Substitutions in a nanobody against arsenate reductase

The target was bacterial arsenate reductase: MSVTIYHNPRCSKSRAALQLLKENGIECEVVEYLKSPPSAERLDAIIRLLGMEPRALMRKNEAPYKTENLADQSLSREQLIAAMIKNPVLIERPIVFTETGATLGRPPENVLQTPGLHD

The starting nanobody, numbered sequentially along its chain, was: EVQLLESGGGLVQPGGSLRLSCAASGFTINEYLVSWVRQAPGKGPEWVSGISAGTDNTYYAASVKGRFTISRDNSKNTLYLQMNSLRAEDTAVYYCARLRRRLSEKRFGPRGQGTLVTVSS

Computed backbone of the complex, before any changes:
Amino acid sequence: MSVTIYHNPRCSKSRAALQLLKENGIECEVVEYLKSPPSAERLDAIIRLLGMEPRALMRKNEAPYKTENLADQSLSREQLIAAMIKNPVLIERPIVFTETGATLGRPPENVLQTPGLHD
Amino acid sequence: EVQLLESGGGLVQPGGSLRLSCAASGFTINEYLVSWVRQAPGKGPEWVSGISAGTDNTYYAASVKGRFTISRDNSKNTLYLQMNSLRAEDTAVYYCARLRRRLSEKRFGPRGQGTLVTVSS
């Protein structure tokens, strides 16, 4: 089992979450998703682990939200996920996940709830 | 052998207080982040609070912040949770858990048996 953080070094909450994990001895894979976006399959799995709808994970104030008309309720789950892969700035961060669970680190200490970190 | 033993639960009225204890054996409690986790009937586990290894840094879920205080007594190898201003939604089995340092290890680790807190008039 591994721990992964989708990280943006320019985001204070993302830095705080990473530091929290490191200070407590958790080895994690740091993925700068803006440079290396996930596959659609991977992002779909993460969103399901988060227990969210895809649009809820989107940063709606980013330009691609408007320019790709992502508020359109007729868009499918697959289309919304594809939009986030095409425009990774849309993805809210940080996300910490294991094979069994995921959390959104807002606030950063939420990452301690990620299934698999305790026991 | 690693063991965790929770105690201090009981029946309490809304607005009341309880102090939970978690006695650890087989490991040194201040070498790990240790947490309280609760499970209400019919619901999944909910992380409540944690305290960092070797420091006094404390963390709380939003639902309990300001009402609960986590602490640890290293001389007794014991974790505490002071719960004040209790509400019906705090009813749950409370157990303590240790943060795993290496997730590549098998999932076997210390497990608490839990202590029941019931908040009811």

All structures and binding outcomes described here were predicted by computer, and none was measured.

The first round put proline in place of Leu99, a residue in the nanobody's CDR3 loop that nestled against the target's Asn24, Ile26, Leu117 and His118. The variant's predicted affinity sank far below that of the starting design. No reliable bound structure emerged, probably because proline lacked leucine's reach into this largely nonpolar patch and also constrained the loop's backbone.

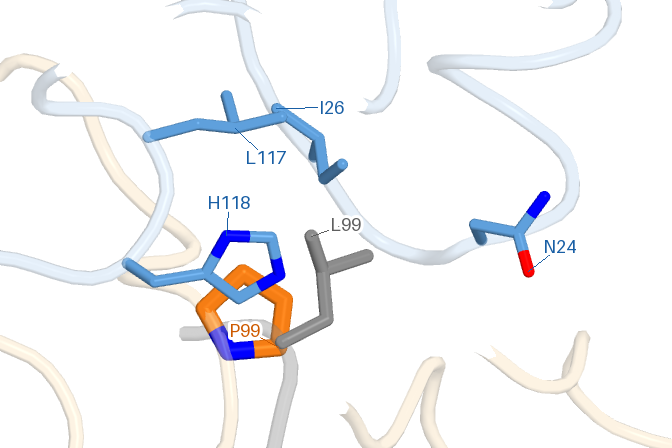
Proline in place of Leu99, with the old side chain gray, the new one orange, and target residues Asn24, Ile26, Leu117 and His118 blue. In every panel, a dashed line is a polar contact in that particular model; a bond that most other predictions lack is treated as absent in the text.

Round two placed glycine at Asn30 in CDR1, which had no consistent contact with the target. The computed consequence was roughly preserved binding, and the starting design was retained. Glycine made no lasting contact either, suggesting that this position contributed little to the interface.

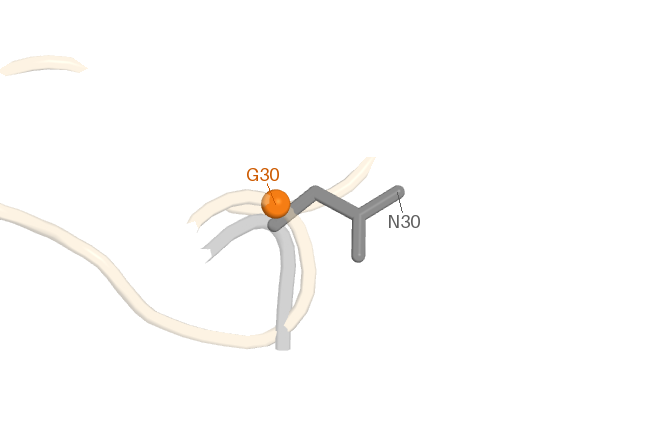
Glycine in place of Asn30, with no target residue near enough to draw.

Round three returned to Leu99 and its patch around the target's Ile26 and Leu117, this time with arginine. In the prediction, the substitution seemed to hurt binding badly. The nanobody could not be placed with confidence, plausibly because burying a charge among those hydrophobic side chains was costly.

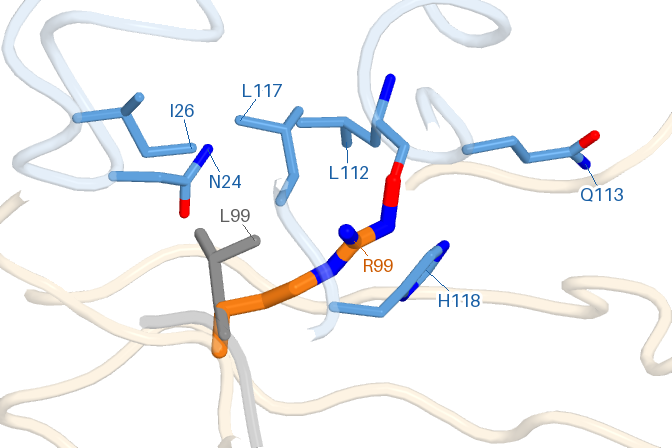
Arginine in place of Leu99, among target residues including Asn24, Ile26, Leu117 and His118.

Round four tried phenylalanine in place of Arg100 in CDR3. The arginine hydrogen-bonded to the backbone of the target's Gly116, paired its own backbone with that of Leu117, and lay along Leu117, His118 and Asp119. Modelled binding dropped steeply, leaving no trustworthy arrangement to inspect. A neutral ring was likely a poor replacement for a flexible, positive side chain beside the target's acidic C-terminus.

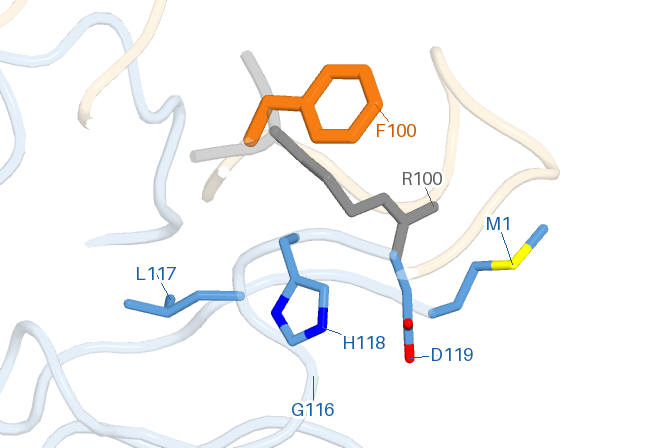
Phenylalanine in place of Arg100, beside the target's Met1 and Gly116 to Asp119.

In round five, isoleucine replaced Tyr59, a CDR2 residue resting on the target's helical residues Leu20, Glu109 and Leu112. Checked in silico, it looked like a severe downgrade. The complex became uncertain, perhaps because a short, branched side chain could not cover the surface spanned by the ring.

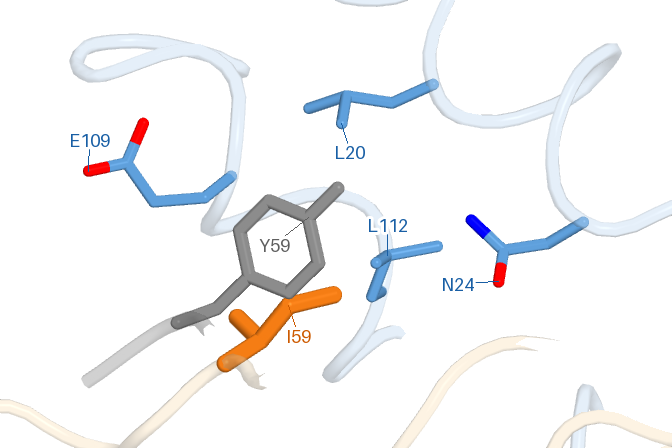
Isoleucine in place of Tyr59, near the target's Leu20, Asn24, Glu109 and Leu112.

Round six put valine in place of Leu33, a CDR1 residue touching the target's Asn24 and Leu112. This variant's expected affinity fell well below that of the starting design, and no dependable binding mode was found. Since both side chains are hydrophobic, the loss probably reflected valine's shorter reach or different branching.

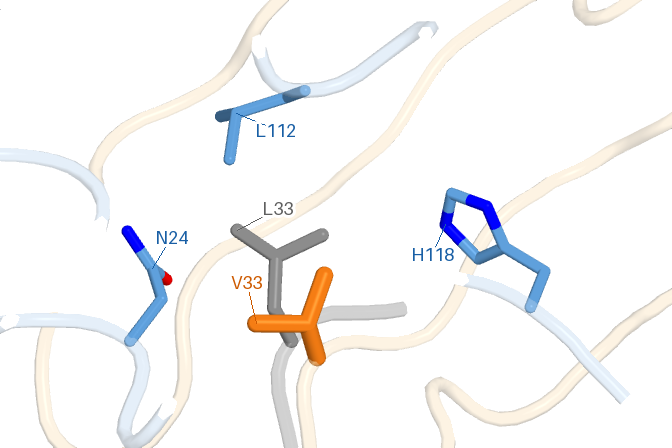
Valine in place of Leu33, near the target's Asn24, Leu112 and His118.

Round seven introduced leucine at Ser52 in CDR2, which only grazed the target's Asn24. The predicted result was greatly weakened binding, with no convincing fit between the proteins. Serine may have occupied a space too tight for leucine, so its light contact need not have meant room to grow.

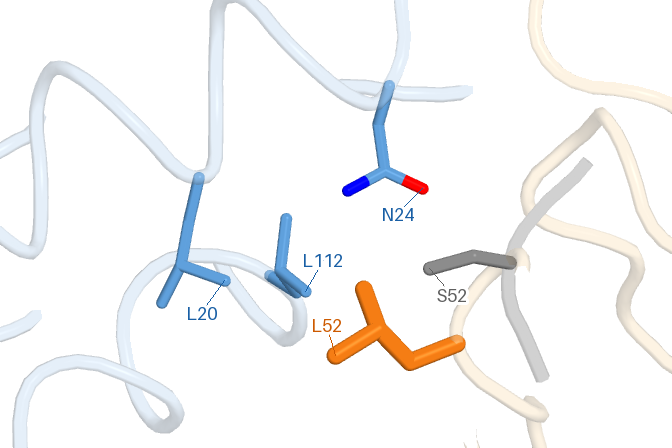
Leucine in place of Ser52, near the target's Leu20, Asn24 and Leu112.

Round eight put lysine in place of Asn57, a CDR2 residue without a steady partner on the target. The substitution appeared to help modelled binding, and the variant became the best design so far. Lysine had no steady partner either, so its own contacts did not explain the gain. A longer-range attraction to acidic target residues was one possibility.

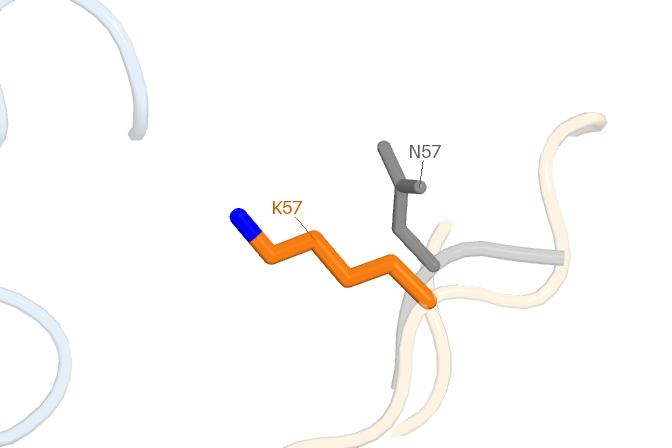
Lysine in place of Asn57, with no target residue close enough to show.

With Lys57 carried forward, round nine tried threonine in place of Arg98. In that design, this CDR3 arginine held the target's Asp119 through a salt bridge and a hydrogen bond between backbones. Computed binding dropped sharply, and the bound geometry was unresolved. Threonine could in principle have kept the backbone bond, which pointed to the lost charge or length as the cause.

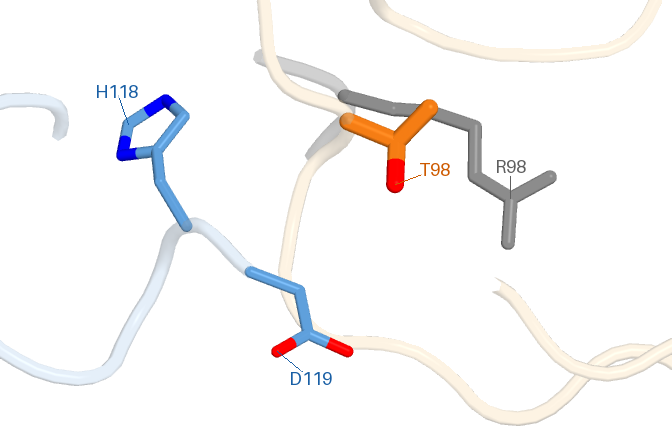
Threonine in place of Arg98, beside the target's His118 and Asp119.

Round ten revisited phenylalanine in place of Arg100, now in the Lys57 design. Here the arginine still ran along the target's Leu117 to Asp119 with its backbone bond to Leu117, and it formed a salt bridge with Asp119. On computation, this looked like a major step down. Again no credible complex formed, consistent with a preference for positive charge at this spot.

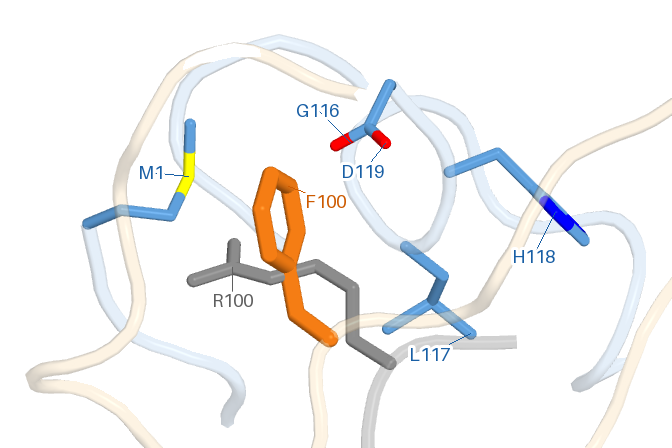
Phenylalanine in place of Arg100, with the target's Met1, Gly116, Leu117, His118 and Asp119.

In round eleven, serine replaced Phe108, a CDR3 residue with no persistent target contact. Predicted affinity rose above that of the best design so far, and Ser108 was kept alongside Lys57. The serine made no persistent contact in this variant, but the nanobody's Ala53 gained a backbone hydrogen bond to the target's Asn24. Removing the bulky ring may have let the nanobody settle differently.

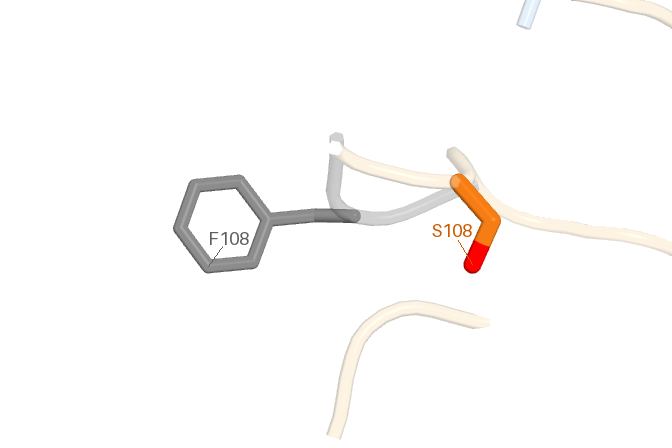
Serine in place of Phe108, with the old binder laid onto the new pose and no target residue near enough to draw.

Round twelve put glutamate in place of Tyr59, which still covered the target's Leu20, Glu109 and Leu112. The modelled consequence was much weaker binding, without a well-defined complex. Repulsion from Glu109 may have contributed, but neutral isoleucine had also fared badly, making loss of the ring the simpler explanation.

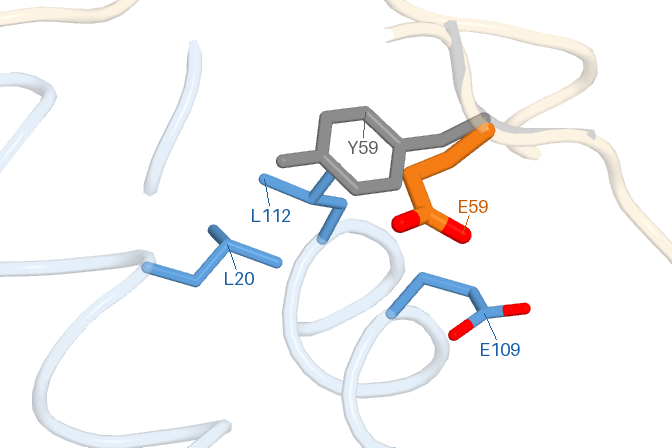
Glutamate in place of Tyr59, laid onto the earlier design's pose beside the target's Leu20, Glu109 and Leu112.

Round thirteen substituted tryptophan for Arg98, a salt-bridge and backbone partner of the target's Asp119. This seemed to do heavy damage to predicted binding, and no reliable contacts could be read. With small threonine and large tryptophan both disfavored, the position seemed to need arginine's charge more than bulk.

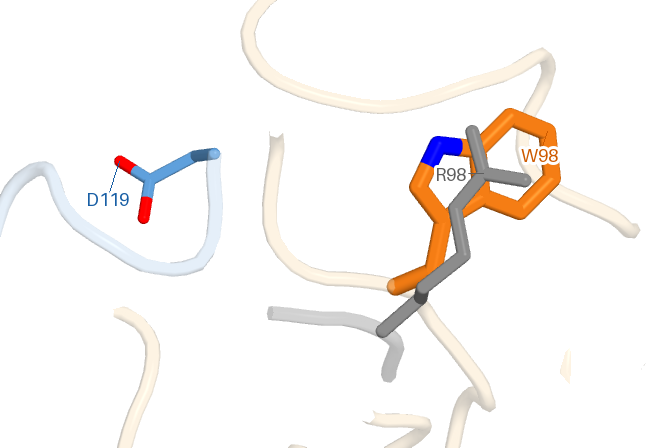
Tryptophan in place of Arg98, next to the target's Asp119.

Round fourteen tried arginine in place of Ala53, the CDR2 residue whose backbone bonded to the target's Asn24. Computed binding rose, and Arg53 joined Lys57 and Ser108 in the best design so far. Arginine kept that bond, leaned against Asn24 and added a hydrogen bond to the backbone of the target's Glu23. Elsewhere, the nanobody's Arg98 now also packed against the target's Asp119. The new side chain probably helped by carrying a hydrogen-bond donor to a carbonyl beyond alanine's reach.

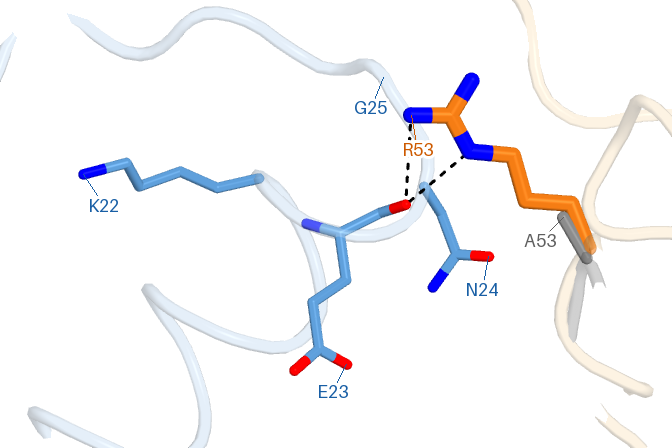
Arginine in place of Ala53, beside the target's Lys22, Glu23, Asn24 and Gly25.

In round fifteen, glutamine replaced Arg101, a CDR3 residue that brushed the target's Asn24, Gly25 and Ile26. In silico it looked like a wash, and the substitution was not kept. Glutamine skimmed Asn24 and Gly25, while the nanobody's Arg107 picked up contact with the target's Asp119. The charge at position 101 apparently mattered little.

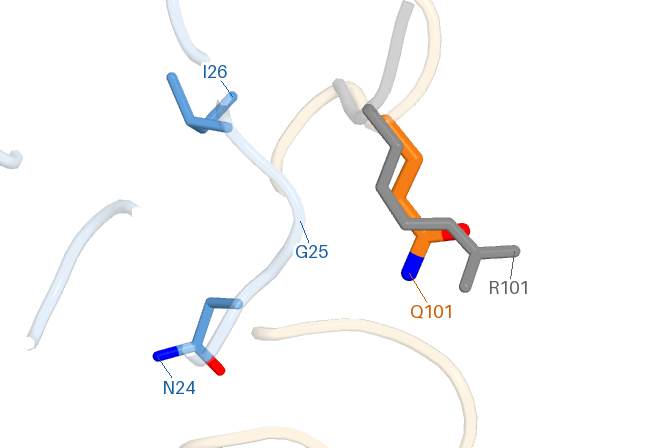
Glutamine in place of Arg101, near the target's Asn24, Gly25 and Ile26.

Round sixteen put proline in place of Arg53, which hydrogen-bonded to the target's Glu23 and Asn24. The variant's predicted affinity sank far below that of the best design so far. Both bonds vanished, leaving only a glancing contact with Asn24. Unlike alanine and arginine, proline has no backbone NH to donate, which likely compounded the loss of the long side chain.

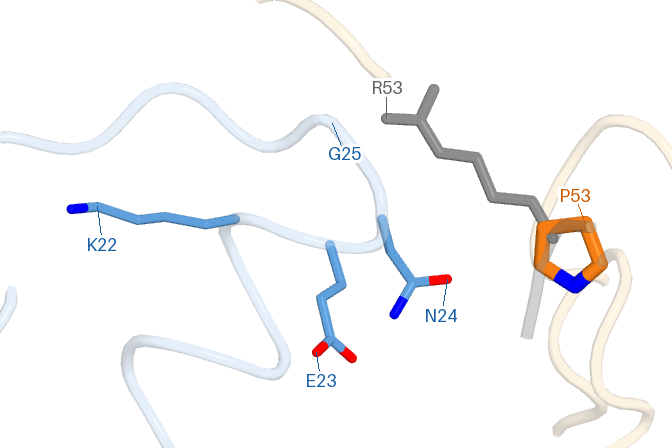
Proline in place of Arg53, beside the target's Lys22 to Gly25.

Round seventeen placed asparagine at Tyr59, the ring lying over the target's Leu20, Glu109 and Leu112. The computed consequence was a large loss of binding, with the nanobody's placement left in doubt. Hydrophobic, acidic and neutral polar replacements had all fared poorly, suggesting that the broad tyrosine side chain itself mattered.

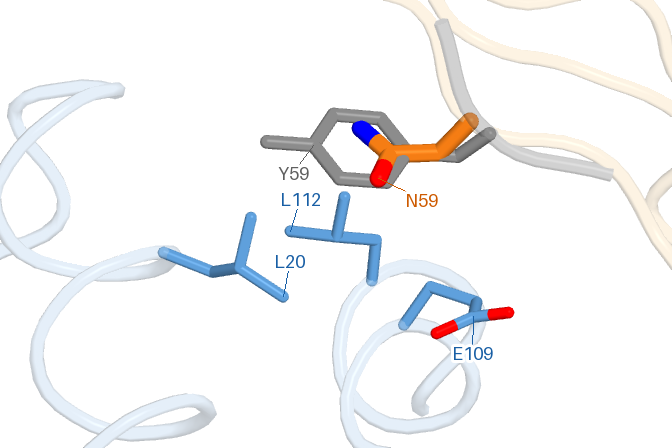
Asparagine in place of Tyr59, near the target's Leu20, Glu109 and Leu112.

The best design overall came from round fourteen, carried Arg53, Lys57 and Ser108, and was predicted to bind far better than the start: EVQLLESGGGLVQPGGSLRLSCAASGFTINEYLVSWVRQAPGKGPEWVSGISRGTDKTYYAASVKGRFTISRDNSKNTLYLQMNSLRAEDTAVYYCARLRRRLSEKRSGPRGQGTLVTVSS

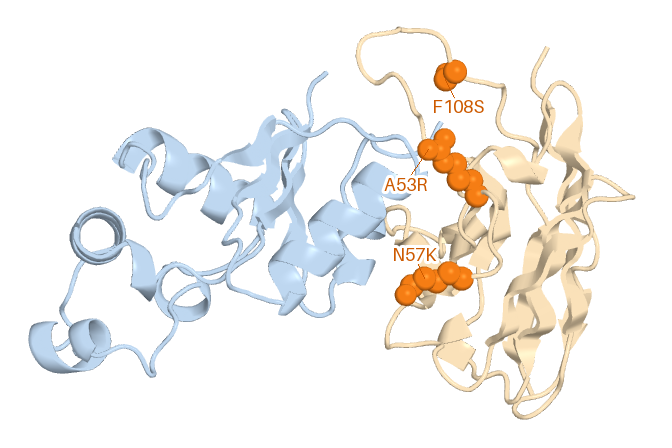
The whole final complex, with the target pale blue, the nanobody pale orange and the side chains that differ from the start as orange spheres.

The predictions favored a binder that gripped the target's C-terminal tail and covered the neighboring helices. At the tail, they favored arginines at binder positions 98 and 100, combining backbone hydrogen bonds with salt bridges to the target's Asp119, and leucine at 99 against the target's Ile26, Leu117 and His118. On the helices, they favored tyrosine at 59 and leucine at 33 around the target's Leu112, a small residue at 52, and arginine at 53 to engage the target's Glu23 and Asn24.

Lysine at 57 and serine at 108 were also preferred, for less clear reasons, although Ser108 touched the target's Asp119 in the final complex. Other contacts went untested, including those of the binder's Ser35 with the target's His118, Trp47 with Leu112, and Lys65 with Glu109. Binder positions 30 and 101 each tolerated the one substitution tried. The predictions argued against proline at 53 or 99, a charge at 99, neutral replacements at 98 or 100, smaller side chains at 33 or 59, and added bulk at 52.